# Side-chain edits in a minibinder against a DUF6841 domain-containing protein

The target was a bacterial DUF6841 domain-containing protein.

Target sequence: MKRFAPIWLMAAVLLAGWPLSSSAQMNSEDTPQSAAIVVLDQFMVAFNTRDMAAWEATFNFPHIRFASGRVVVLDTPGQQRTNLFDLLAATGWDHSAWHDRTIIAAGPDKVHVDVTFKRYRQDGTELATYRSLYIVTKENGKWGVQARSSFAP

Starting binder sequence: MSEYDYSNPDVLMGLLLSALDDLEATAETPEERASIAAMRADVESDPRYAAFRARGGSSDNYYSDFRRR

All structures and effects described here were predicted by computation, and none was measured in an experiment.

## The binder's helices and N-terminal loop

The first trial changed binder Asp42 to Leu. From the second helix, the aspartate had formed a hydrogen bond to the backbone of target Gly69. The predicted effect on binding was unfavorable, and the starting sequence remained the working design. The variant could not be placed reliably on the target. Leucine has no side-chain group that can hydrogen-bond, so the edit probably removed a polar link to this target loop.

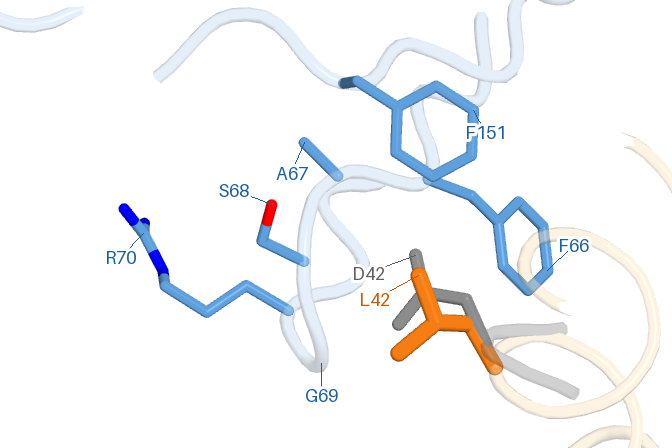
Binder Asp42 to Leu, overlaid on the working design's pose, with the old side chain in gray, the new one in orange and target residues, including Ser68, Gly69 and Phe151, in blue. These views use one predicted model apiece and draw its polar contacts as dashes; the discussion ignores those that don't recur across predictions.

Ala19 to Val altered a residue of the binder's first helix that rested against target His112, Leu133 and Ile135. Interaction with the target was predicted to be disfavored in this variant, and alanine was kept. No dependable complex emerged. Valine's branched side chain may have been too large where the helix lay close to the target's strands, and it is also less suited to a helix than alanine.

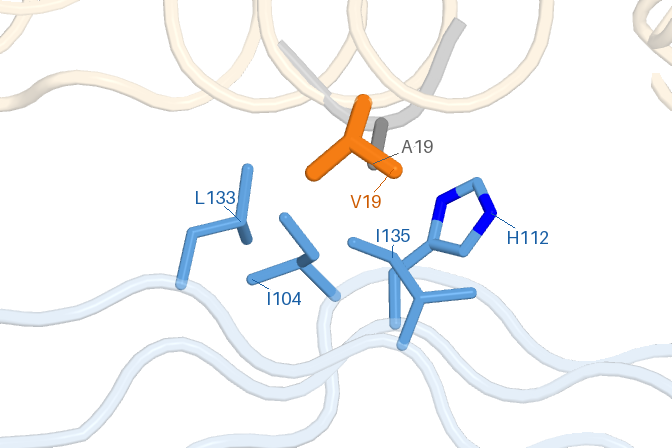
Binder Ala19 to Val, overlaid on the working design's pose, with target Ile104, His112, Leu133 and Ile135.

In the binder's N-terminal loop, Tyr6 to Glu replaced a ring that lay across target Thr137, Glu139 and Gln146. According to the model, the edit probably lowered affinity by a large margin, and it was discarded. The variant's position was uncertain, but glutamate would have given up the ring's broad surface and brought a negative charge close to target Glu139.

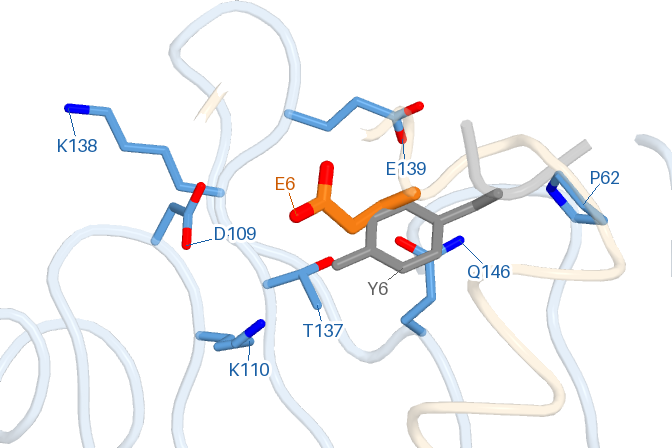
Binder Tyr6 to Glu, shown with target Thr137, Glu139 and Gln146.

The next edit was Leu15 to Arg, in the binder's first helix, where leucine contacted target Lys110, Ile135 and Gln146. The binder's computed hold became far looser, so leucine stayed. No trustworthy arrangement of the two chains was found. Arginine plausibly suffered both from repulsion by target Lys110 and from having its charge beside the nonpolar Ile135.

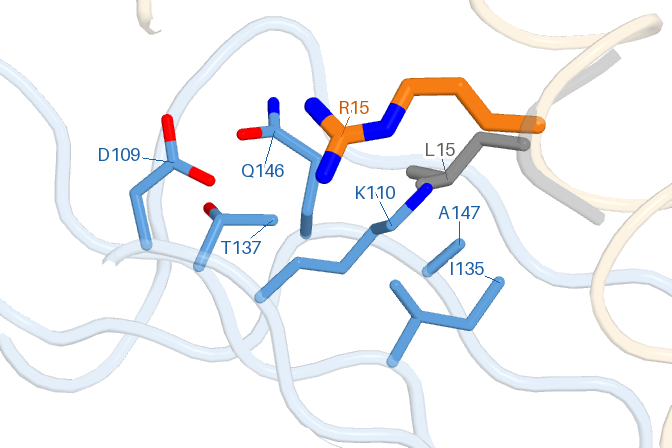
Binder Leu15 to Arg, shown with target Lys110, Ile135 and Gln146.

Ser18 to Leu enlarged a binder residue that only grazed target Lys110 and His112. With leucine introduced, predicted affinity fell, and the edit was dropped. Its contacts could not be assigned with confidence. A larger, nonpolar side chain may have fitted poorly beside these polar residues, although serine's faint contacts offered little explanation.

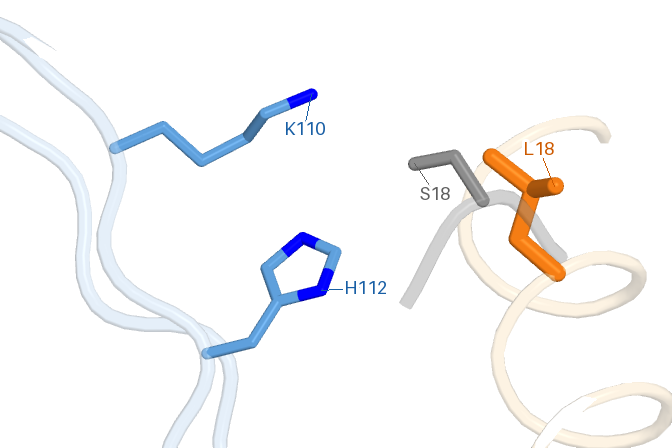
Binder Ser18 to Leu, beside target Lys110 and His112.

## The rim near target Arg131 and Lys110

Ile36 to Met changed a residue of the binder's second helix that was in marginal contact with target Arg131. Bearing this substitution, the binder was expected to bind with about the same strength, and the working design kept isoleucine. Methionine also just brushed Arg131, which suggested that neither nonpolar side chain contributed much to the interface.

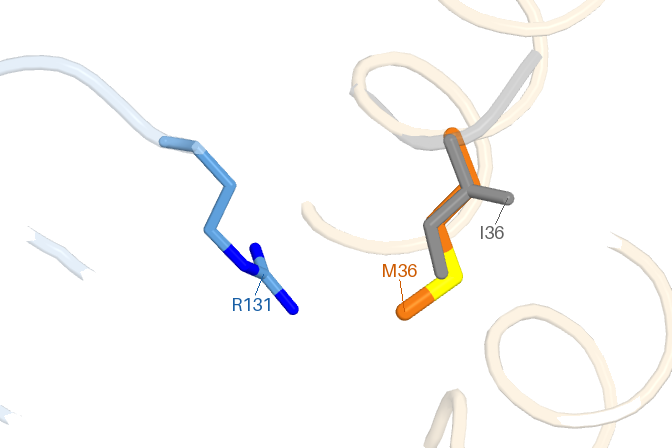
Binder Ile36 to Met, beside target Arg131.

In the binder's C-terminal loop, Tyr62 to Gln removed a ring that lightly touched target Lys110. Essentially no effect on binding was predicted, and the edit was not carried forward. Glutamine made no persistent contact with the target, so the ring's light touch appeared dispensable.

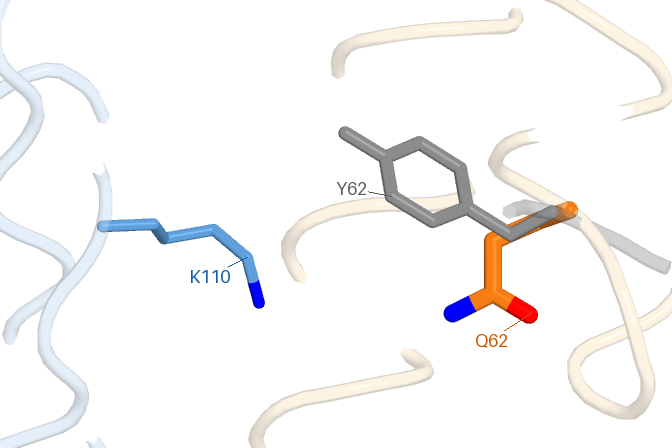
Binder Tyr62 to Gln, shown with target Lys110.

Tyr62 to Phe kept that binder ring near target Lys110 and removed only its hydroxyl. In this variant the modelled interaction was disfavored, and tyrosine was retained. The complex was too uncertain for contacts to explain the result. Since glutamine had been tolerated, the position may have needed a polar group more than an aromatic ring.

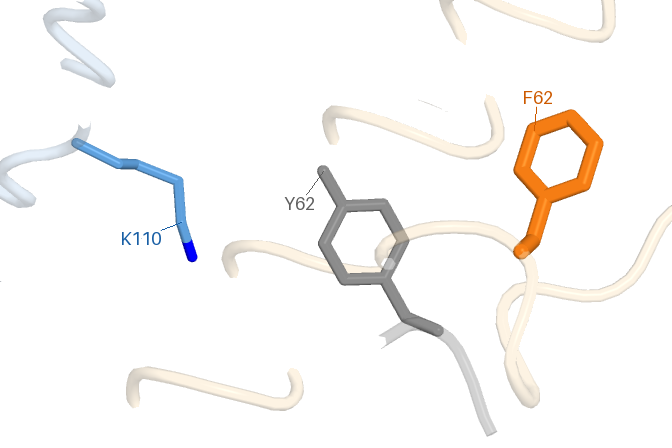
Binder Tyr62 to Phe, shown with target Lys110.

## The surface around target Pro62, Phe66 and Val71

Binder Tyr6 to Ile put an aliphatic side chain where the ring had met target Thr137, Glu139 and Gln146. The model indicated that this probably reduced affinity sharply, and the edit was rejected. No reliable binding mode was obtained. Because both a charged and a nonpolar replacement fared badly, the site likely depended on tyrosine's flat ring, its hydroxyl or both.

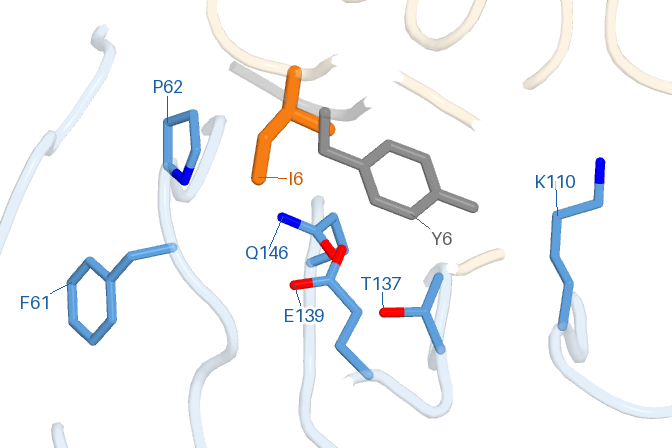
Binder Tyr6 to Ile, shown with target Pro62, Thr137, Glu139 and Gln146.

Leu16 to Trp enlarged a residue of the binder's first helix that leaned on target Phe66. The predicted grip on the target was much looser, and the working design was unchanged. The variant had no well-defined placement. Tryptophan's wide, rigid rings probably could not fit between the helix and the target's strands.

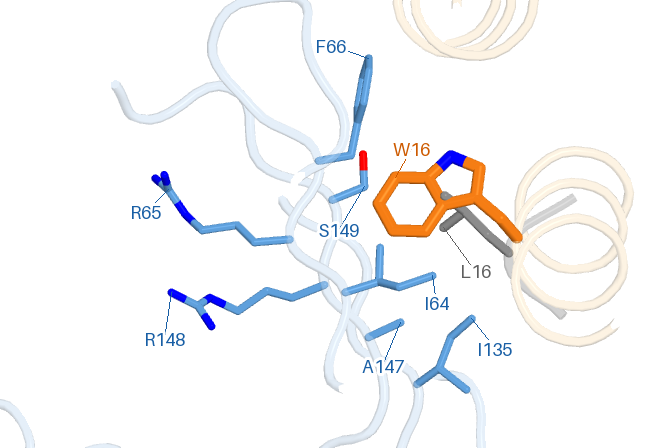
Binder Leu16 to Trp, shown with target Ile64, Phe66, Ile135 and Ser149.

One helical turn away, binder Leu12 to Phe replaced a side chain nestled against target Pro62, Ile64 and Gln146. Once phenylalanine was introduced, computed affinity declined, and the edit was set aside. The new contacts were uncertain. Both residues are hydrophobic, so the size or flat shape of the ring was the more likely difficulty.

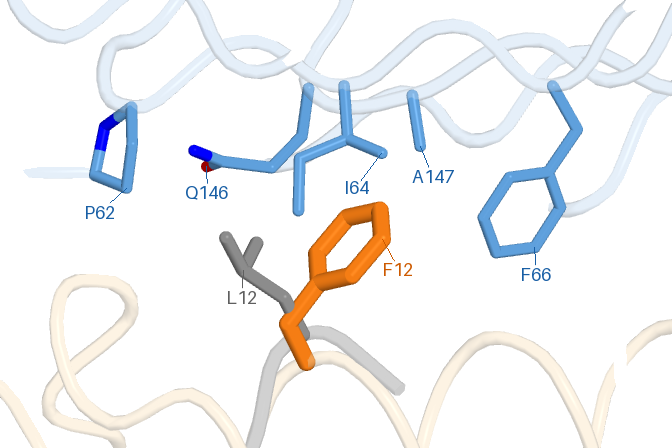
Binder Leu12 to Phe, shown with target Pro62, Ile64 and Gln146.

Leu16 to Pro again replaced the binder leucine that touched target Phe66. Carrying proline, the binder was predicted to bind far less strongly, and the edit was not kept. The model did not settle on a credible complex. Proline lacks the backbone amide hydrogen that helical hydrogen bonding requires, so it probably distorted the first helix as well as shortening the reach toward Phe66.

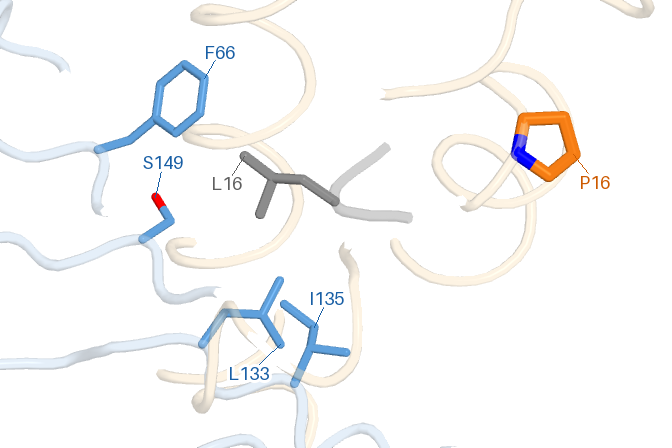
Binder Leu16 to Pro, overlaid on the working design's pose, with target Phe66, Leu133, Ile135 and Ser149.

In the binder's third helix, Arg48 to Gly deleted a side chain that lay along target Val71 and Val73. The computed effect was unfavorable, and arginine remained. How the variant sat on the target was unclear. Arginine's hydrocarbon stem can cover nonpolar residues, and glycine presumably lost that cover while making the helix more flexible.

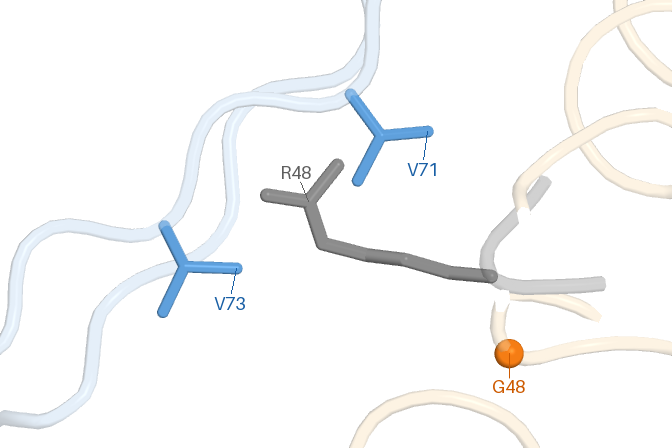
Binder Arg48 to Gly, beside target Val71 and Val73.

Binder Leu16 to Met exchanged the branched side chain on target Phe66 for an unbranched one. Interaction with the target was predicted to be strongly favored, and this variant became the working design. Methionine kept the contact with Phe66 and also reached target Leu133, Ile135 and Ser149. Its slender, flexible chain apparently filled a largely nonpolar recess that leucine had occupied only in part, without tryptophan's bulk or proline's cost to the helix.

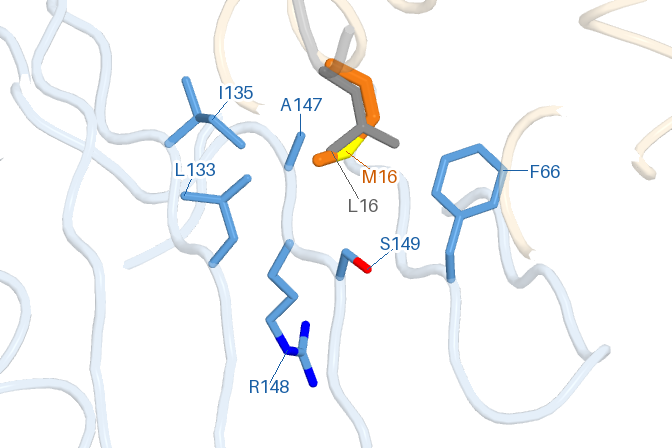
Binder Leu16 to Met, shown with target Phe66, Leu133, Ile135 and Ser149.

## The flanks of the hydrophobic center

Glu3 to Arg reversed a charge in the binder's N-terminal loop, where glutamate had made glancing contact with the similarly charged target Asp109. By the model's estimate, affinity probably decreased, and glutamate was kept. Arginine likewise only skimmed Asp109 and formed no salt bridge. Elsewhere, binder Met13 gained contact with target Phe66, and binder Met39 with target Ser149. These changes did not account for the decline.

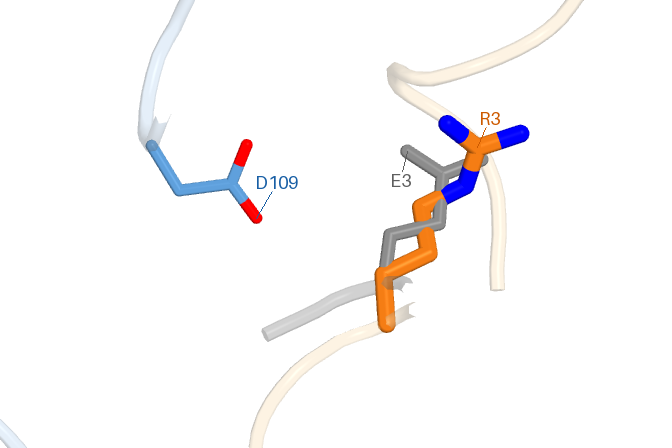
Binder Glu3 to Arg, beside target Asp109.

Leu12 to His altered a binder residue that, in the working design, touched target Pro62 and Ile64. The expected hold on the target loosened greatly, and leucine stayed. The variant could not be positioned with any certainty. Like phenylalanine, histidine brought a rigid ring to a site that seemed to prefer an aliphatic chain, and its polarity may explain the larger penalty.

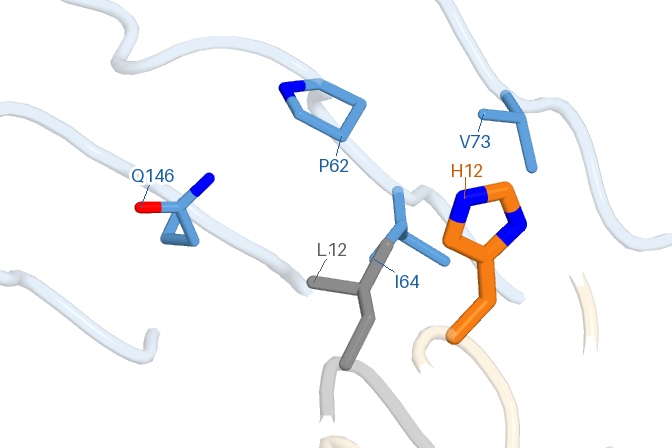
Binder Leu12 to His, shown with target Pro62, Ile64, Val73 and Gln146.

Glu32 to Asp shortened an acidic side chain in the binder's second helix that had scarcely engaged target Arg131. With aspartate in place, predicted affinity rose, and the edit joined Met16 in the working design. Asp32 formed a salt bridge with Arg131, and binder Ser35 gained a hydrogen bond to the same residue. Hydrogen bonds from binder Ser2 to target Glu139 and from binder Tyr63 to target Lys110 were lost. As the charge was unchanged, the benefit probably came from better placement of the carboxylate on a shorter, less mobile chain.

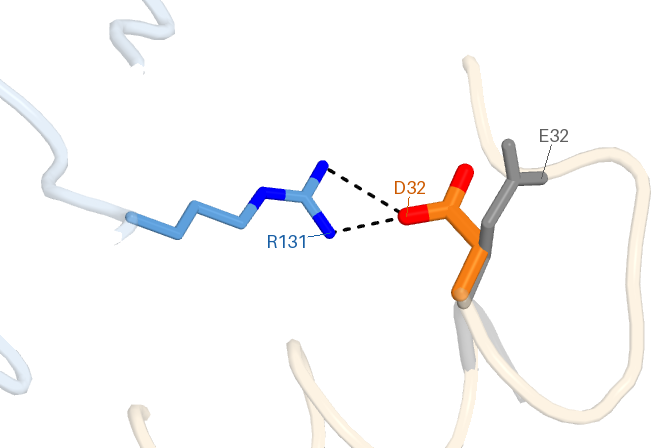
Binder Glu32 to Asp, beside target Arg131.

Tyr63 to Asp changed a residue in the binder's C-terminal loop that by then had no lasting contact with the target. With this substitution, the binder was computed to bind more strongly, and the edit was carried forward. Aspartate itself made only slight contact with target Lys110. In the other terminal loop, binder Tyr4 gained a hydrogen bond to Lys110, and binder Tyr6 gained hydrogen bonds to target Glu139 and Gln146 while losing contact with Thr137. Binder Leu15 no longer rested on target Ile135 or Gln146. A negative charge may have suited the surroundings of Lys110, but the benefit could also have been indirect, through the resettling of the N-terminal loop.

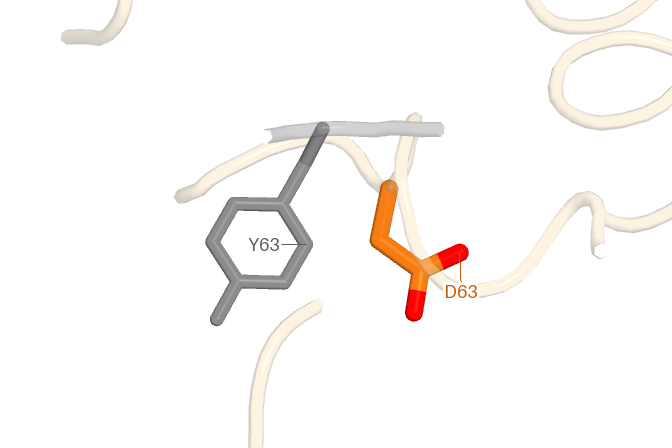
Binder Tyr63 to Asp, with the earlier binder overlaid on the variant's pose and no target residue near enough to be drawn.

## The interface as a whole

The best design overall combined Leu16 to Met, Glu32 to Asp and Tyr63 to Asp. It was predicted to bind far better than the starting design, and its interface was modelled with confidence.

Final binder sequence: MSEYDYSNPDVLMGLMLSALDDLEATAETPEDRASIAAMRADVESDPRYAAFRARGGSSDNYDSDFRRR

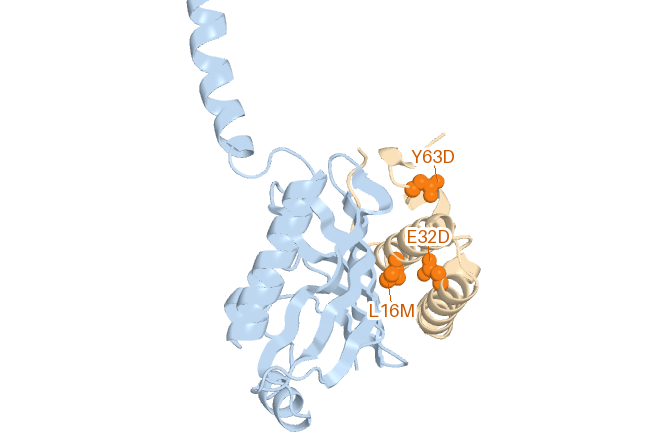
The whole final complex, with the target in pale blue, the binder in pale orange and the side chains that differ from the start as orange spheres.

The predictions favored a binder that laid closely fitted nonpolar side chains across target Ile64, Phe66, Leu133 and Ile135. Among the residues tried in the first helix, this meant leucine at binder positions 12 and 15, flexible methionine at 16 and a small alanine at 19. Binder Met13, Leu20, Leu23, Met39 and Val43 extended this surface, and Asp22 hydrogen-bonded to target His112, although none of these was varied.

Around that center, the predictions favored binder Tyr6 against target Glu139 and Gln146, binder Asp42 at the backbone of target Ser68 and Gly69, and binder Asp32 paired with target Arg131. They also preferred serine to leucine at binder position 18, a side chain with a polar group at 62 and aspartate at 63. They argued against rings at binder position 12, tryptophan or proline at 16, valine at 19, arginine at 3 or 15, leucine at 42, glycine at 48, and the exchange of Tyr6 for glutamate or isoleucine.